Edits to an antibody Fv modeled against CmoB

The target is tRNA 5-methoxyuridine(34)/uridine 5-oxyacetic acid(34) synthase CmoB from Cellvibrionales.

Target sequence (residues cited without a prefix): MGVLYHRKSPLEHLQQLYNLLRPGGQIVLETLIVEGSNRYSIVPQGRYAKMRNVWFIPSVKTLISWLSRVGFIGVRLVDVSITSNGEQRKTNWMRYQSLEDFIMTDGSGRTLEGYPPPTRGVFIAEVPSQRSK

Starting Fv (heavy chain H: and light chain L:, each numbered sequentially): VH: EVQLEESGGGLVTPGGSLRLSCAASGYSINNYIMSWVRQTPEKRLEWVAFILHNGLFKSYPDTVKGRFTISRDDAKNTLYLQMSSLQSEDTAMYYCTRLRFGVFEYWGRGTTLTVSS VL: QAVVTQESALTTSPGETVTLTCRSSTGAEINADRANWVQEKPDHLFTGLIGALNFRAAGVPVRFSGSLIGGKAALTITGAQTEDEAIYFCALQYGAHWVFGGGTKLTVL

The predicted pose of the binder on its target:
């Protein structure tokens, strides 16, 4: 499916996904998140890790709140996406030869543009079995 | 072979502080979500802390939030639980765990904390 | 706060199929992926079994499976073995929080 952080309207995109699922249907969402215990989102001024068209990267609590407000229930963070030599996933920024192509080499883990390091969370949620809206 | 070994438990008076350690071997913790789970004298399991692989997001139940701090030192391949304002309800065997897809996949042998009232 | 409920004890025999269940006291809708199963054997030997997206921890026999039965999360052991005698805990996940049930003592005779 589409990648959430490339959407200008992430809540509208989540609403569209909600509407496509049957009552009791499940979503599995893997997307970029930012660090911190608070509700917030970064909004890159331009590129994030050399990627264009990155609009919103939410914190864990923000993404849980977005999914819940759209109507999903049971929202939970179940894992992180771990990059390894055997990693099969492909994203725009994962096509680069090495991590140094888009991450600072100073040990901070920040992107070359100065943003927090890329982290991917895997979230699961369900549409309620009783169709209320 | 994945192994987790907890240490640092002991006897503490109410209001006291203690730090638990968990040494990992057979894998590097820097790629994994780590957690602490405790088993009370009544044999109930209680999840007490969660930390992302990069240490930048942590989560706690309300029962310990503000009193417990989970941390990691990836260079030493070690997980920590700093506990303060200890109460008798914190008496338990404390386990270090590795999480995958919500499963507490691997567990250590545990270390015992007793908070005598 | 939600209370997670499991059967206190179940008895089965080698070769039989047994199902353990797990539910939230609030009656919230449960998906099998939401339950995370842990086995405890004597001397505090804990191992994870099954979690989200039918994730199976390494070394867990295929006879263990997770599902949703009648609005409850379920762990089914198809063809129980004597070594499956253990206490089985379920944990329901809420956000980045877990609540454990009280555990089910499974006896295999």
């Amino acid at each position: 499916m589409g990648v959430l952080y490339h959407r200008k309207s992430p809540l509208e995109h989540l609403q569209q996904l909600y509407n496509l699922l049957r009552p009791g249907g499940q979503i599995v969402l893997e997307t970029l998140i930012v660090e911190g215990s608070n509700r917030y989102s970064i909004v890159p001024q331009g590129r994030y890790a050399k990627m264009r068209n990155v609009w919103f990267i939410p914190s864990v609590k923000t993404l849980i709140s977005w999914l819940s407000r759209v109507g999903f229930i049971g929202v939970r963070l179940v894992d992180v996406s771990i990059t390894s030599n055997g990693e099969q996933r492909k994203t725009n920024w994962m096509r680069y030869q090495s991590l140094e192509d888009f991450i600072m080499t100073d040990g901070s883990g920040r992107t070359l543009e100065g943003y927090p390091p890329p982290t991917r969370g895997v979230f699961i949620a369900e549409v309620p079995s009783q169709r209320s809206k | 072979e994945v192994q987790l070994e907890e240490s640092g438990g002991g006897l503490v008076t109410p209001g006291g502080s203690l730090r638990l350690s968990c040494a990992a071997s057979g894998y590097s913790i820097n790629n994994y979500i780590m957690s602490w789970v405790r088993q009370t004298p009544e044999k109930r399991l209680e999840w007490v802390a969660f930390i992302l692989h990069n240490g930048l997001f942590k989560s706690y139940p309300d029962t310990v939030k503000g009193r417990f701090t989970i941390s990691r030192d990836d260079a030493k391949n070690t997980l920590y639980l700093q506990m303060s304002s200890l109460q008798s309800e914190d008496t338990a065997m404390y386990y270090c765990t590795r999480l995958r897809f919500g499963v507490f996949e691997y567990w250590g042998r545990g270390t015992t904390l007793t908070v005598s009232s | 706060q939600a209370v997670v409920t499991q059967e206190s004890a179940l008895t089965t025999s080698p070769g039989e199929t047994v199902t353990l269940t797990c539910r939230s006291s609030t009656g919230a809708e449960i998906n099998a992926d939401r339950a995370n199963w842990v086995q405890e054997k004597p001397d505090h030997l804990f191992t994870g079994l099954i979690g989200a997206l039918n994730f199976r921890a390494a070394g867990v026999p295929v006879r263990f499976s997770g599902s949703l039965i009648g609005g409850k999360a379920a762990l089914t052991i198809t063809g129980a073995q004597t070594e499956d005698e253990a206490i089985y805990f379920c944990a329901l996940q809420y956000g980045a929080h877990w609540v454990f049930g009280g555990g089910t003592k499974l006896t295999v005779l």

All structures here are computed, so every effect on binding is a prediction and not a measurement.

The first mutant carries H:F101K in CDR-H3, where the phenylalanine lies against the target's Asp79 and shares a backbone hydrogen bond with Val78. Compared with the parent sequence (the best design so far, here the starting Fv), it is strongly disfavored by the calculation. No reliable bound arrangement emerges. Although lysine could in principle pair with Asp79, the position may need an uncharged, hydrophobic side chain.

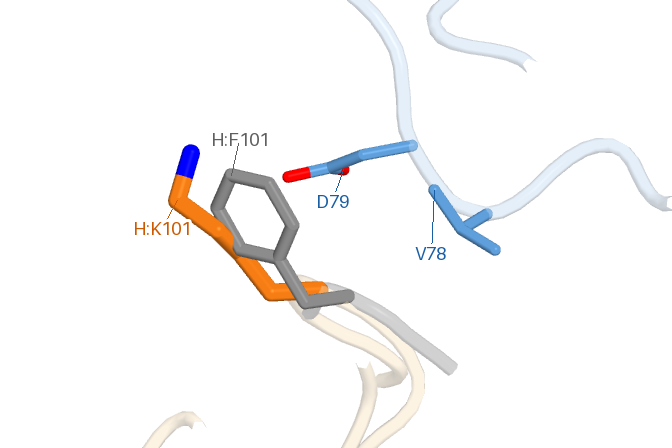
H:F101K overlaid on the parent pose near Val78 and Asp79, with the old side chain in gray, the new one in orange and target residues in blue. In every panel, a dashed line is a polar contact in that particular model; the text follows the consensus of the predictions, so the two can differ.

The next mutant is H:L56V/L:G95K. H:Leu56 in CDR-H2 contacts Glu35 and Pro117 and bonds through its backbone to Gly36, while L:Gly95 in CDR-L3 makes backbone hydrogen bonds with Val75 and Leu77. The pair is predicted to bind far more weakly, and its placement is uncertain. Valine's shorter reach or lysine's positive charge could be responsible, but the two cannot be separated.

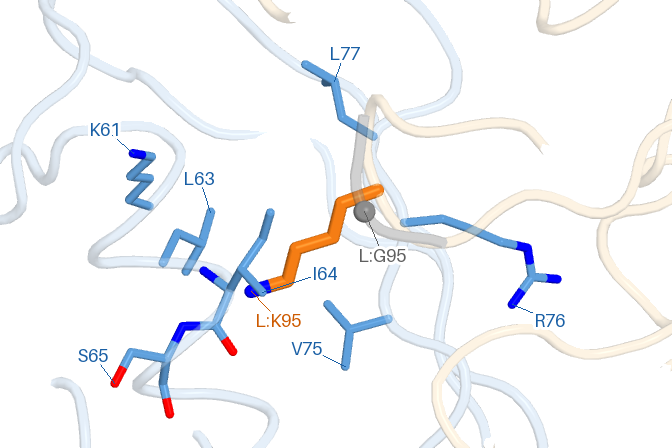
L:G95K overlaid on the parent pose near Lys61, Ile64, Val75 and Leu77.

H:R100Y replaces the CDR-H3 arginine that forms a salt bridge with Asp79. The calculation disfavors it by a wide margin and cannot dock it with confidence. Tyrosine has no positive charge to offer the aspartate, which suggests that this ion pair anchors the loop.

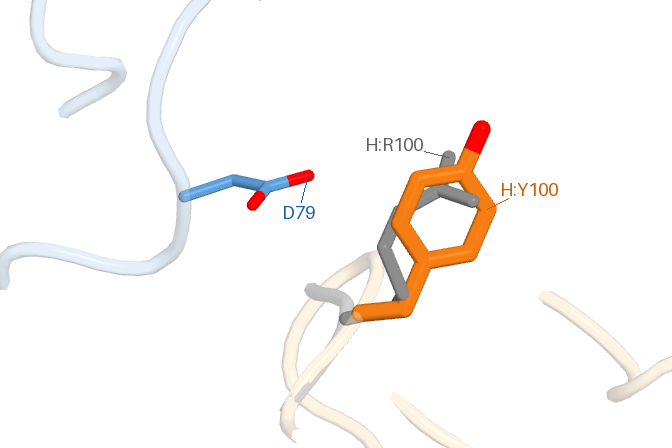
H:R100Y overlaid on the parent pose beside Asp79.

In H:Y32I/H:L52R/L:G95K, the CDR-H1 tyrosine has no persistent target contact, the CDR-H2 leucine grazes Leu77 and Val80, and the glycine bonds to the backbone of Val75 and Leu77. Predicted binding is much weaker, with no dependable model of the complex. Arginine beside aliphatic target residues is a plausible liability, though L:G95K also appears in an earlier disfavored mutant.

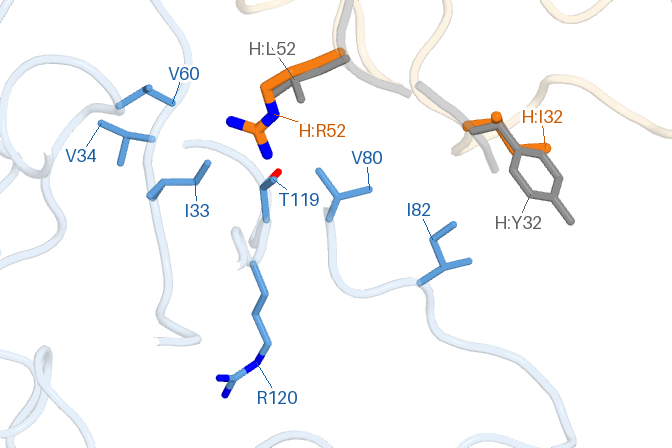
H:L52R and H:Y32I overlaid on the parent pose near the target's Ile33, Val60 and Val80.

L:R34E reverses the charge of a CDR-L1 arginine that rests against the target's Arg76. This mutant is heavily disfavored by the calculation, which settles on no pose. Simple charge pairing would suggest the opposite. Arginine's long chain and flat guanidinium group may supply packing that glutamate cannot, and the nearby Glu126 may repel an acid.

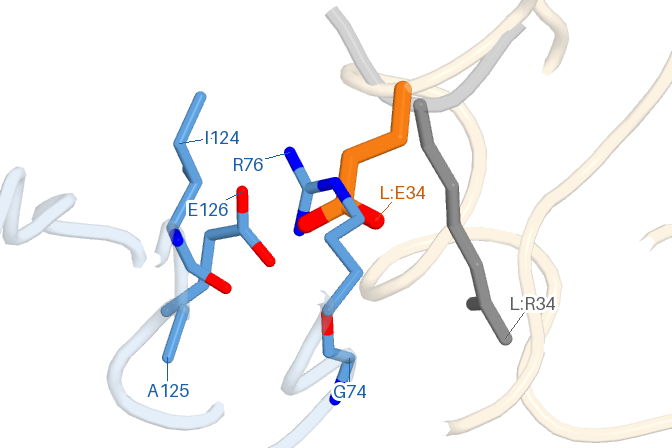
L:R34E overlaid on the parent pose near Arg76, Ile124 and Glu126.

H:I33G/H:H53M/H:F101H alters all three heavy-chain loops. H:Ile33 contacts Asp79 and Val80, H:His53 contacts Val80, and H:Phe101 lies along Val78 and Asp79. The mutant is predicted to bind much more weakly, and its interface is unresolved. Removing the isoleucine side chain and introducing a more polar ring could both strip hydrophobic cover from this target strand, but no edit is tested alone.

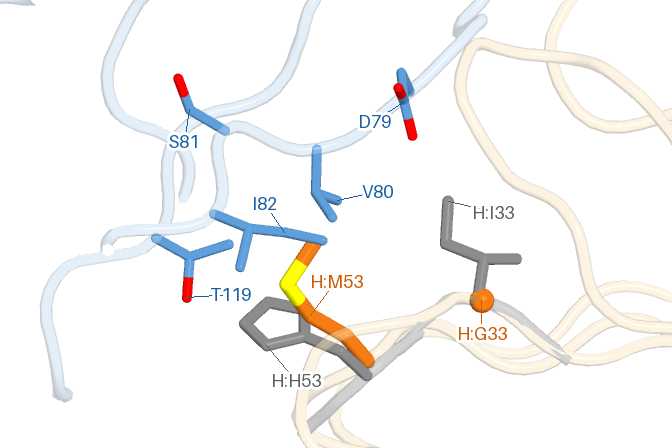
H:H53M and H:I33G overlaid on the parent pose near Asp79, Val80 and Ile82.

H:I33E/H:G102Y/L:G95D changes the isoleucine over Asp79 and Val80, the CDR-H3 glycine that bonds to the Val78 backbone, and the glycine that bonds to Val75 and Leu77. The calculation strongly disfavors the combination and gives no trustworthy pose. Glutamate might be repelled by Asp79, or tyrosine might be too large where the backbones meet; the individual effects are unknown.

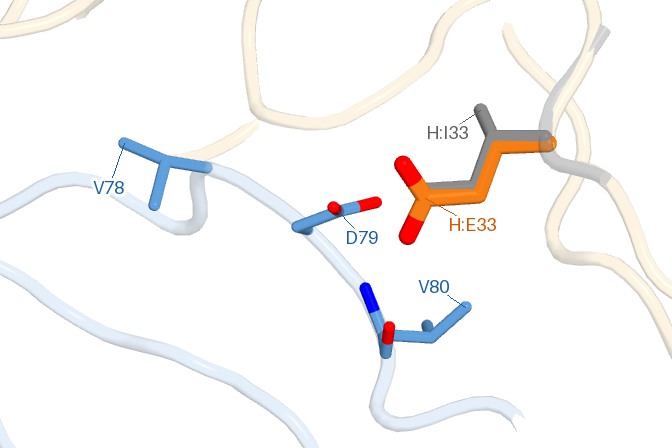
H:I33E overlaid on the parent pose beside Val78, Asp79 and Val80.

The mutant H:I33Y/H:L52Y/H:N54Q replaces the same isoleucine, the leucine that skims Leu77 and Val80, and an asparagine hydrogen-bonded to Thr119. Much weaker binding is predicted, again without a well-defined complex. Every replacement is larger than the original, so crowding is a reasonable guess.

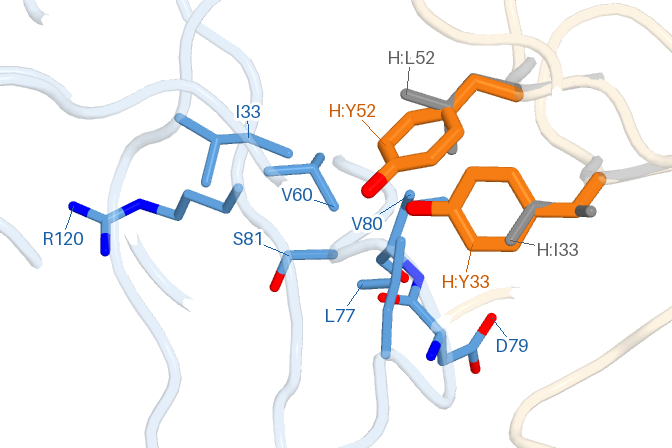
H:I33Y and H:L52Y overlaid on the parent pose near Leu77, Asp79 and Val80.

H:L56N/H:R100G exchanges the leucine against Glu35 and Pro117 and the arginine paired with Asp79. It is disfavored by the calculation, though less severely than the preceding mutants, and its pose is uncertain. Glycine cannot form the salt bridge and asparagine offers less nonpolar surface, so either edit may contribute.

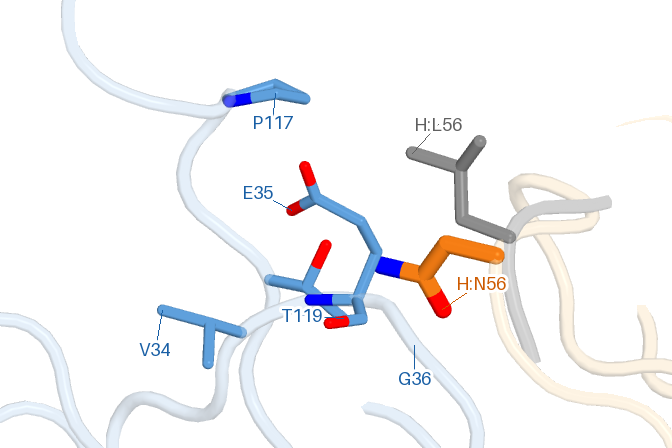
H:L56N overlaid on the parent pose near Glu35, Gly36 and Pro117.

L:R34D returns to the arginine that lies against Arg76. The mutant is predicted to bind far more weakly and cannot be placed reliably. With both acids giving this result, the position seems to need arginine's reach or charge more than a partner of opposite charge for Arg76.

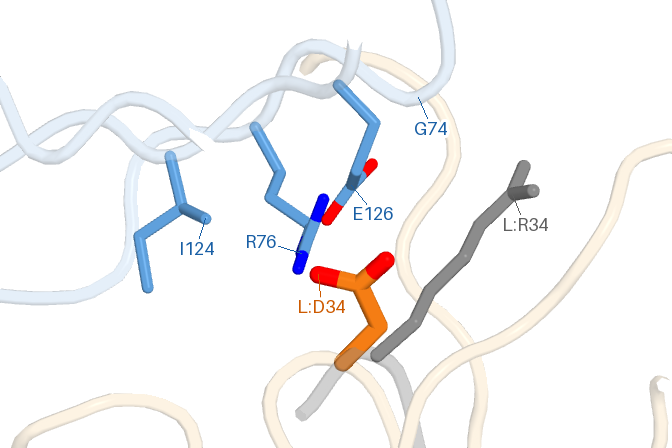
L:R34D overlaid on the parent pose near Arg76, Ile124 and Glu126.

H:G102S adds a small side chain to the glycine that shares a backbone hydrogen bond with Val78. The edit is favored by the calculation and becomes part of the parent sequence. The Val78 bond persists, H:Phe101 gains a backbone hydrogen bond to Asp79, and L:Asp33 gains a salt bridge with Arg76. Serine is less flexible than glycine and may steady CDR-H3 against the strand without crowding it.

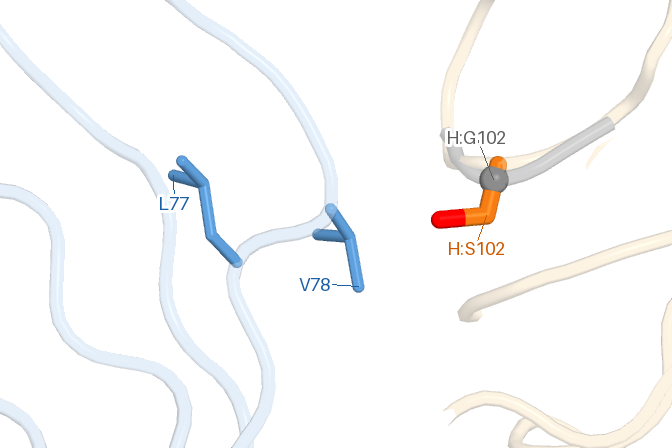
H:G102S beside Leu77 and Val78.

L:I30L/L:N31S edits neighboring CDR-L1 residues, an isoleucine with no lasting target contact and an asparagine that touches Glu126. This mutant is predicted to bind more tightly, and both edits are carried forward. L:Ser31 keeps the contact with Glu126 and adds a hydrogen bond to it, while L:Leu30 still has no regular partner on the target. The short hydroxyl side chain may suit the carboxylate, although an indirect effect of leucine cannot be excluded.

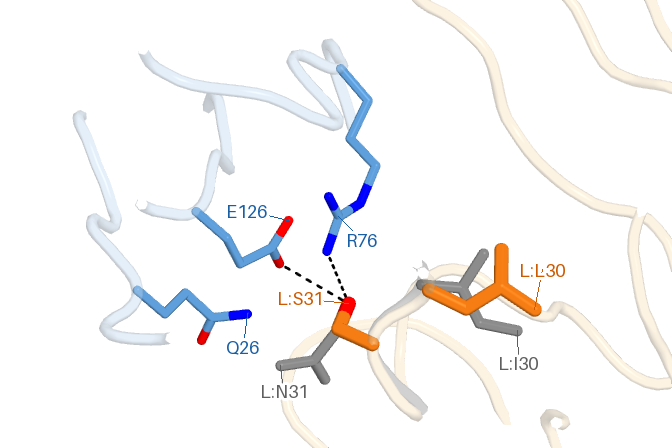
L:N31S and L:I30L near Gln26, Arg76 and Glu126.

Next comes H:H53P/L:G95E/L:A96V. The histidine now contacts Val80 and Ile82, the glycine bonds to the backbone of Val75 and Leu77, and the alanine makes no consistent contact. The calculation favors this mutant, which becomes the parent sequence. H:Pro53 retains the histidine's partners, L:Glu95 keeps the backbone bonds and reaches Ile64, and L:Val96 meets Leu77. Position 95 therefore need not be glycine.

CDR-H2 contacts also shift: H:Leu52 settles against Leu77, H:Leu56 trades Pro117 for Thr119, H:Phe57 trades Leu77 for Lys61, and H:Asn54 loses its hydrogen bond to Thr119. Fuller packing around Leu77 and Ile64 may explain the gain, which cannot be assigned to one edit.

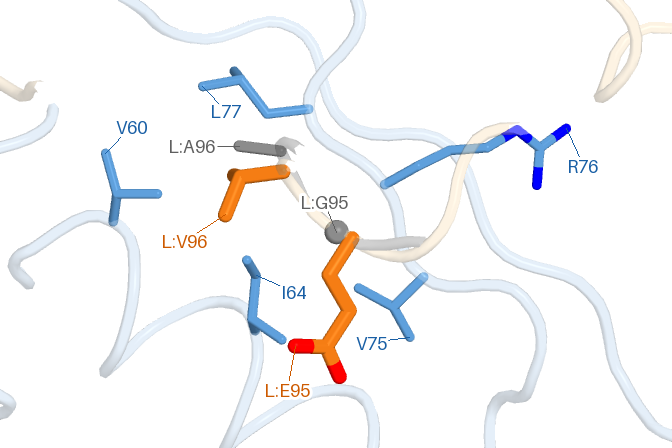
L:G95E and L:A96V near Ile64, Val75 and Leu77.

H:L99I/H:F101L/L:Y94E replaces a leucine marginally in touch with Asp79, the phenylalanine along Val78 and Asp79, and a tyrosine that brushes Val75. Predicted binding is essentially unchanged, and the parent sequence is retained. H:Leu101 reproduces the phenylalanine's contacts, including the backbone bonds, while the other positions stay peripheral. In this combination at least, a nonpolar side chain at 101 appears sufficient without an aromatic ring.

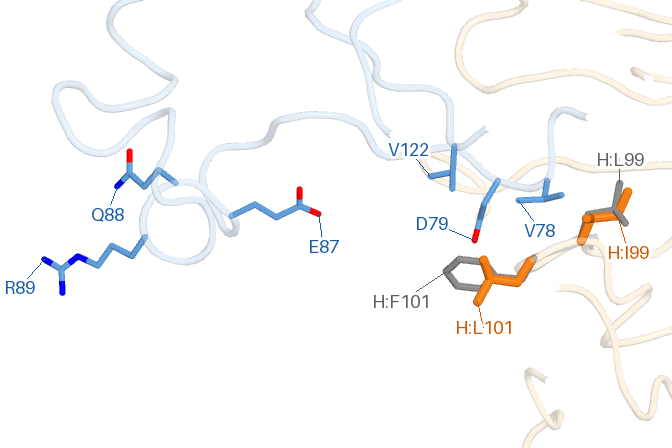
H:F101L and H:L99I near Val78, Asp79 and Val122.

L:A52R enlarges a CDR-L2 alanine that sits against Val78. The mutant is predicted to bind more weakly than the parent sequence. Arginine contacts Ile124 instead of Val78, suggesting that a long, charged side chain cannot reproduce the methyl group's close fit on this hydrophobic patch.

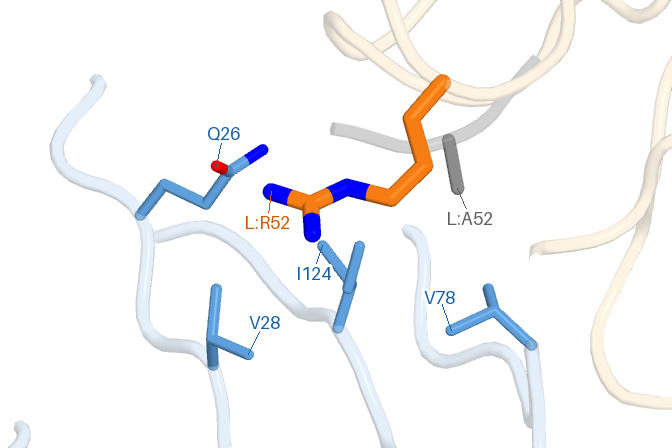
L:A52R near Gln26, Val28, Val78 and Ile124.

H:P53A/H:F101Y/L:A52P changes the proline against Val80 and Ile82, the phenylalanine along Val78 and Asp79, and the alanine against Val78. The set is disfavored by the calculation and is not kept. H:Ala53 loses Val80, and L:Pro52 only grazes Val78 and Ile124. H:Tyr101 preserves the existing contacts, and L:Asp33 gains a hydrogen bond involving the backbone with Arg76. Looser packing on the valines is a likely cause, though the edits are not isolated.

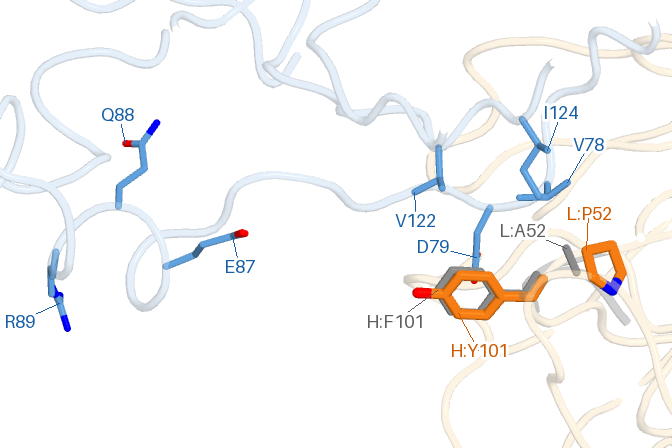
H:F101Y and L:A52P near Val78, Asp79 and Ile124.

H:L52Y, this time alone, replaces the leucine seated against Leu77 and Val80. Binding is predicted to be far weaker. Tyrosine touches the same residues, but H:Phe57 loses Val60 and H:Phe101 loses its backbone hydrogen bond with Val78. The larger ring probably displaces neighboring parts of the interface, which could also have affected the earlier triple mutant containing it.

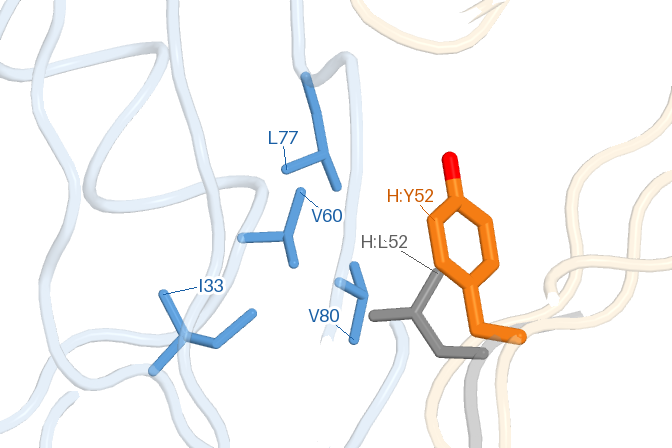
H:L52Y among the target's Ile33, Val60, Leu77 and Val80.

The best design overall carries H:H53P/H:G102S/L:I30L/L:N31S/L:G95E/L:A96V. It is predicted to bind much more tightly than the starting Fv, and its interface is modeled with confidence.

Final sequence: VH: EVQLEESGGGLVTPGGSLRLSCAASGYSINNYIMSWVRQTPEKRLEWVAFILPNGLFKSYPDTVKGRFTISRDDAKNTLYLQMSSLQSEDTAMYYCTRLRFSVFEYWGRGTTLTVSS VL: QAVVTQESALTTSPGETVTLTCRSSTGAELSADRANWVQEKPDHLFTGLIGALNFRAAGVPVRFSGSLIGGKAALTITGAQTEDEAIYFCALQYEVHWVFGGGTKLTVL

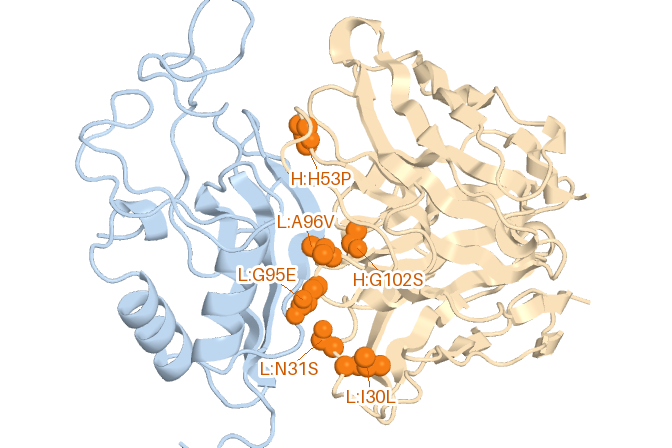
The whole final complex, with the target in pale blue, the binder in pale orange and side chains that differ from the start as orange spheres.

The predictions favor a binder that follows the target's Val75 to Val80 segment closely. Backbone hydrogen bonds run from L:Glu95 to Val75 and Leu77, and from H:Phe101 and H:Ser102 to Val78. Serine is preferred to glycine at H:102, and phenylalanine or leucine appears suitable at H:101. Arginine is favored at H:100, paired with Asp79, and at L:34, against Arg76.

Around this core, the models favor compact nonpolar side chains: H:Ile33, H:Leu52 and H:Pro53 around Val80, L:Val96 at Leu77, and L:Ala52 at Val78. H:Leu56, H:Phe57 and L:Leu53 extend the hydrophobic contact, while L:Ser31 and L:Asp33 provide polar partners for Glu126 and Arg76. Like charges remain close between H:Lys65 and Lys61 and between L:Asp33 and Glu126, and edits at those binder positions are untested.

The clearest changes to avoid, according to the calculation, are lysine at H:101, tyrosine at H:100 or H:52, an acid at L:34, and arginine at L:52. Charge or bulk added over the hydrophobic strand is generally disfavored, even where an opposite charge on the target lies nearby.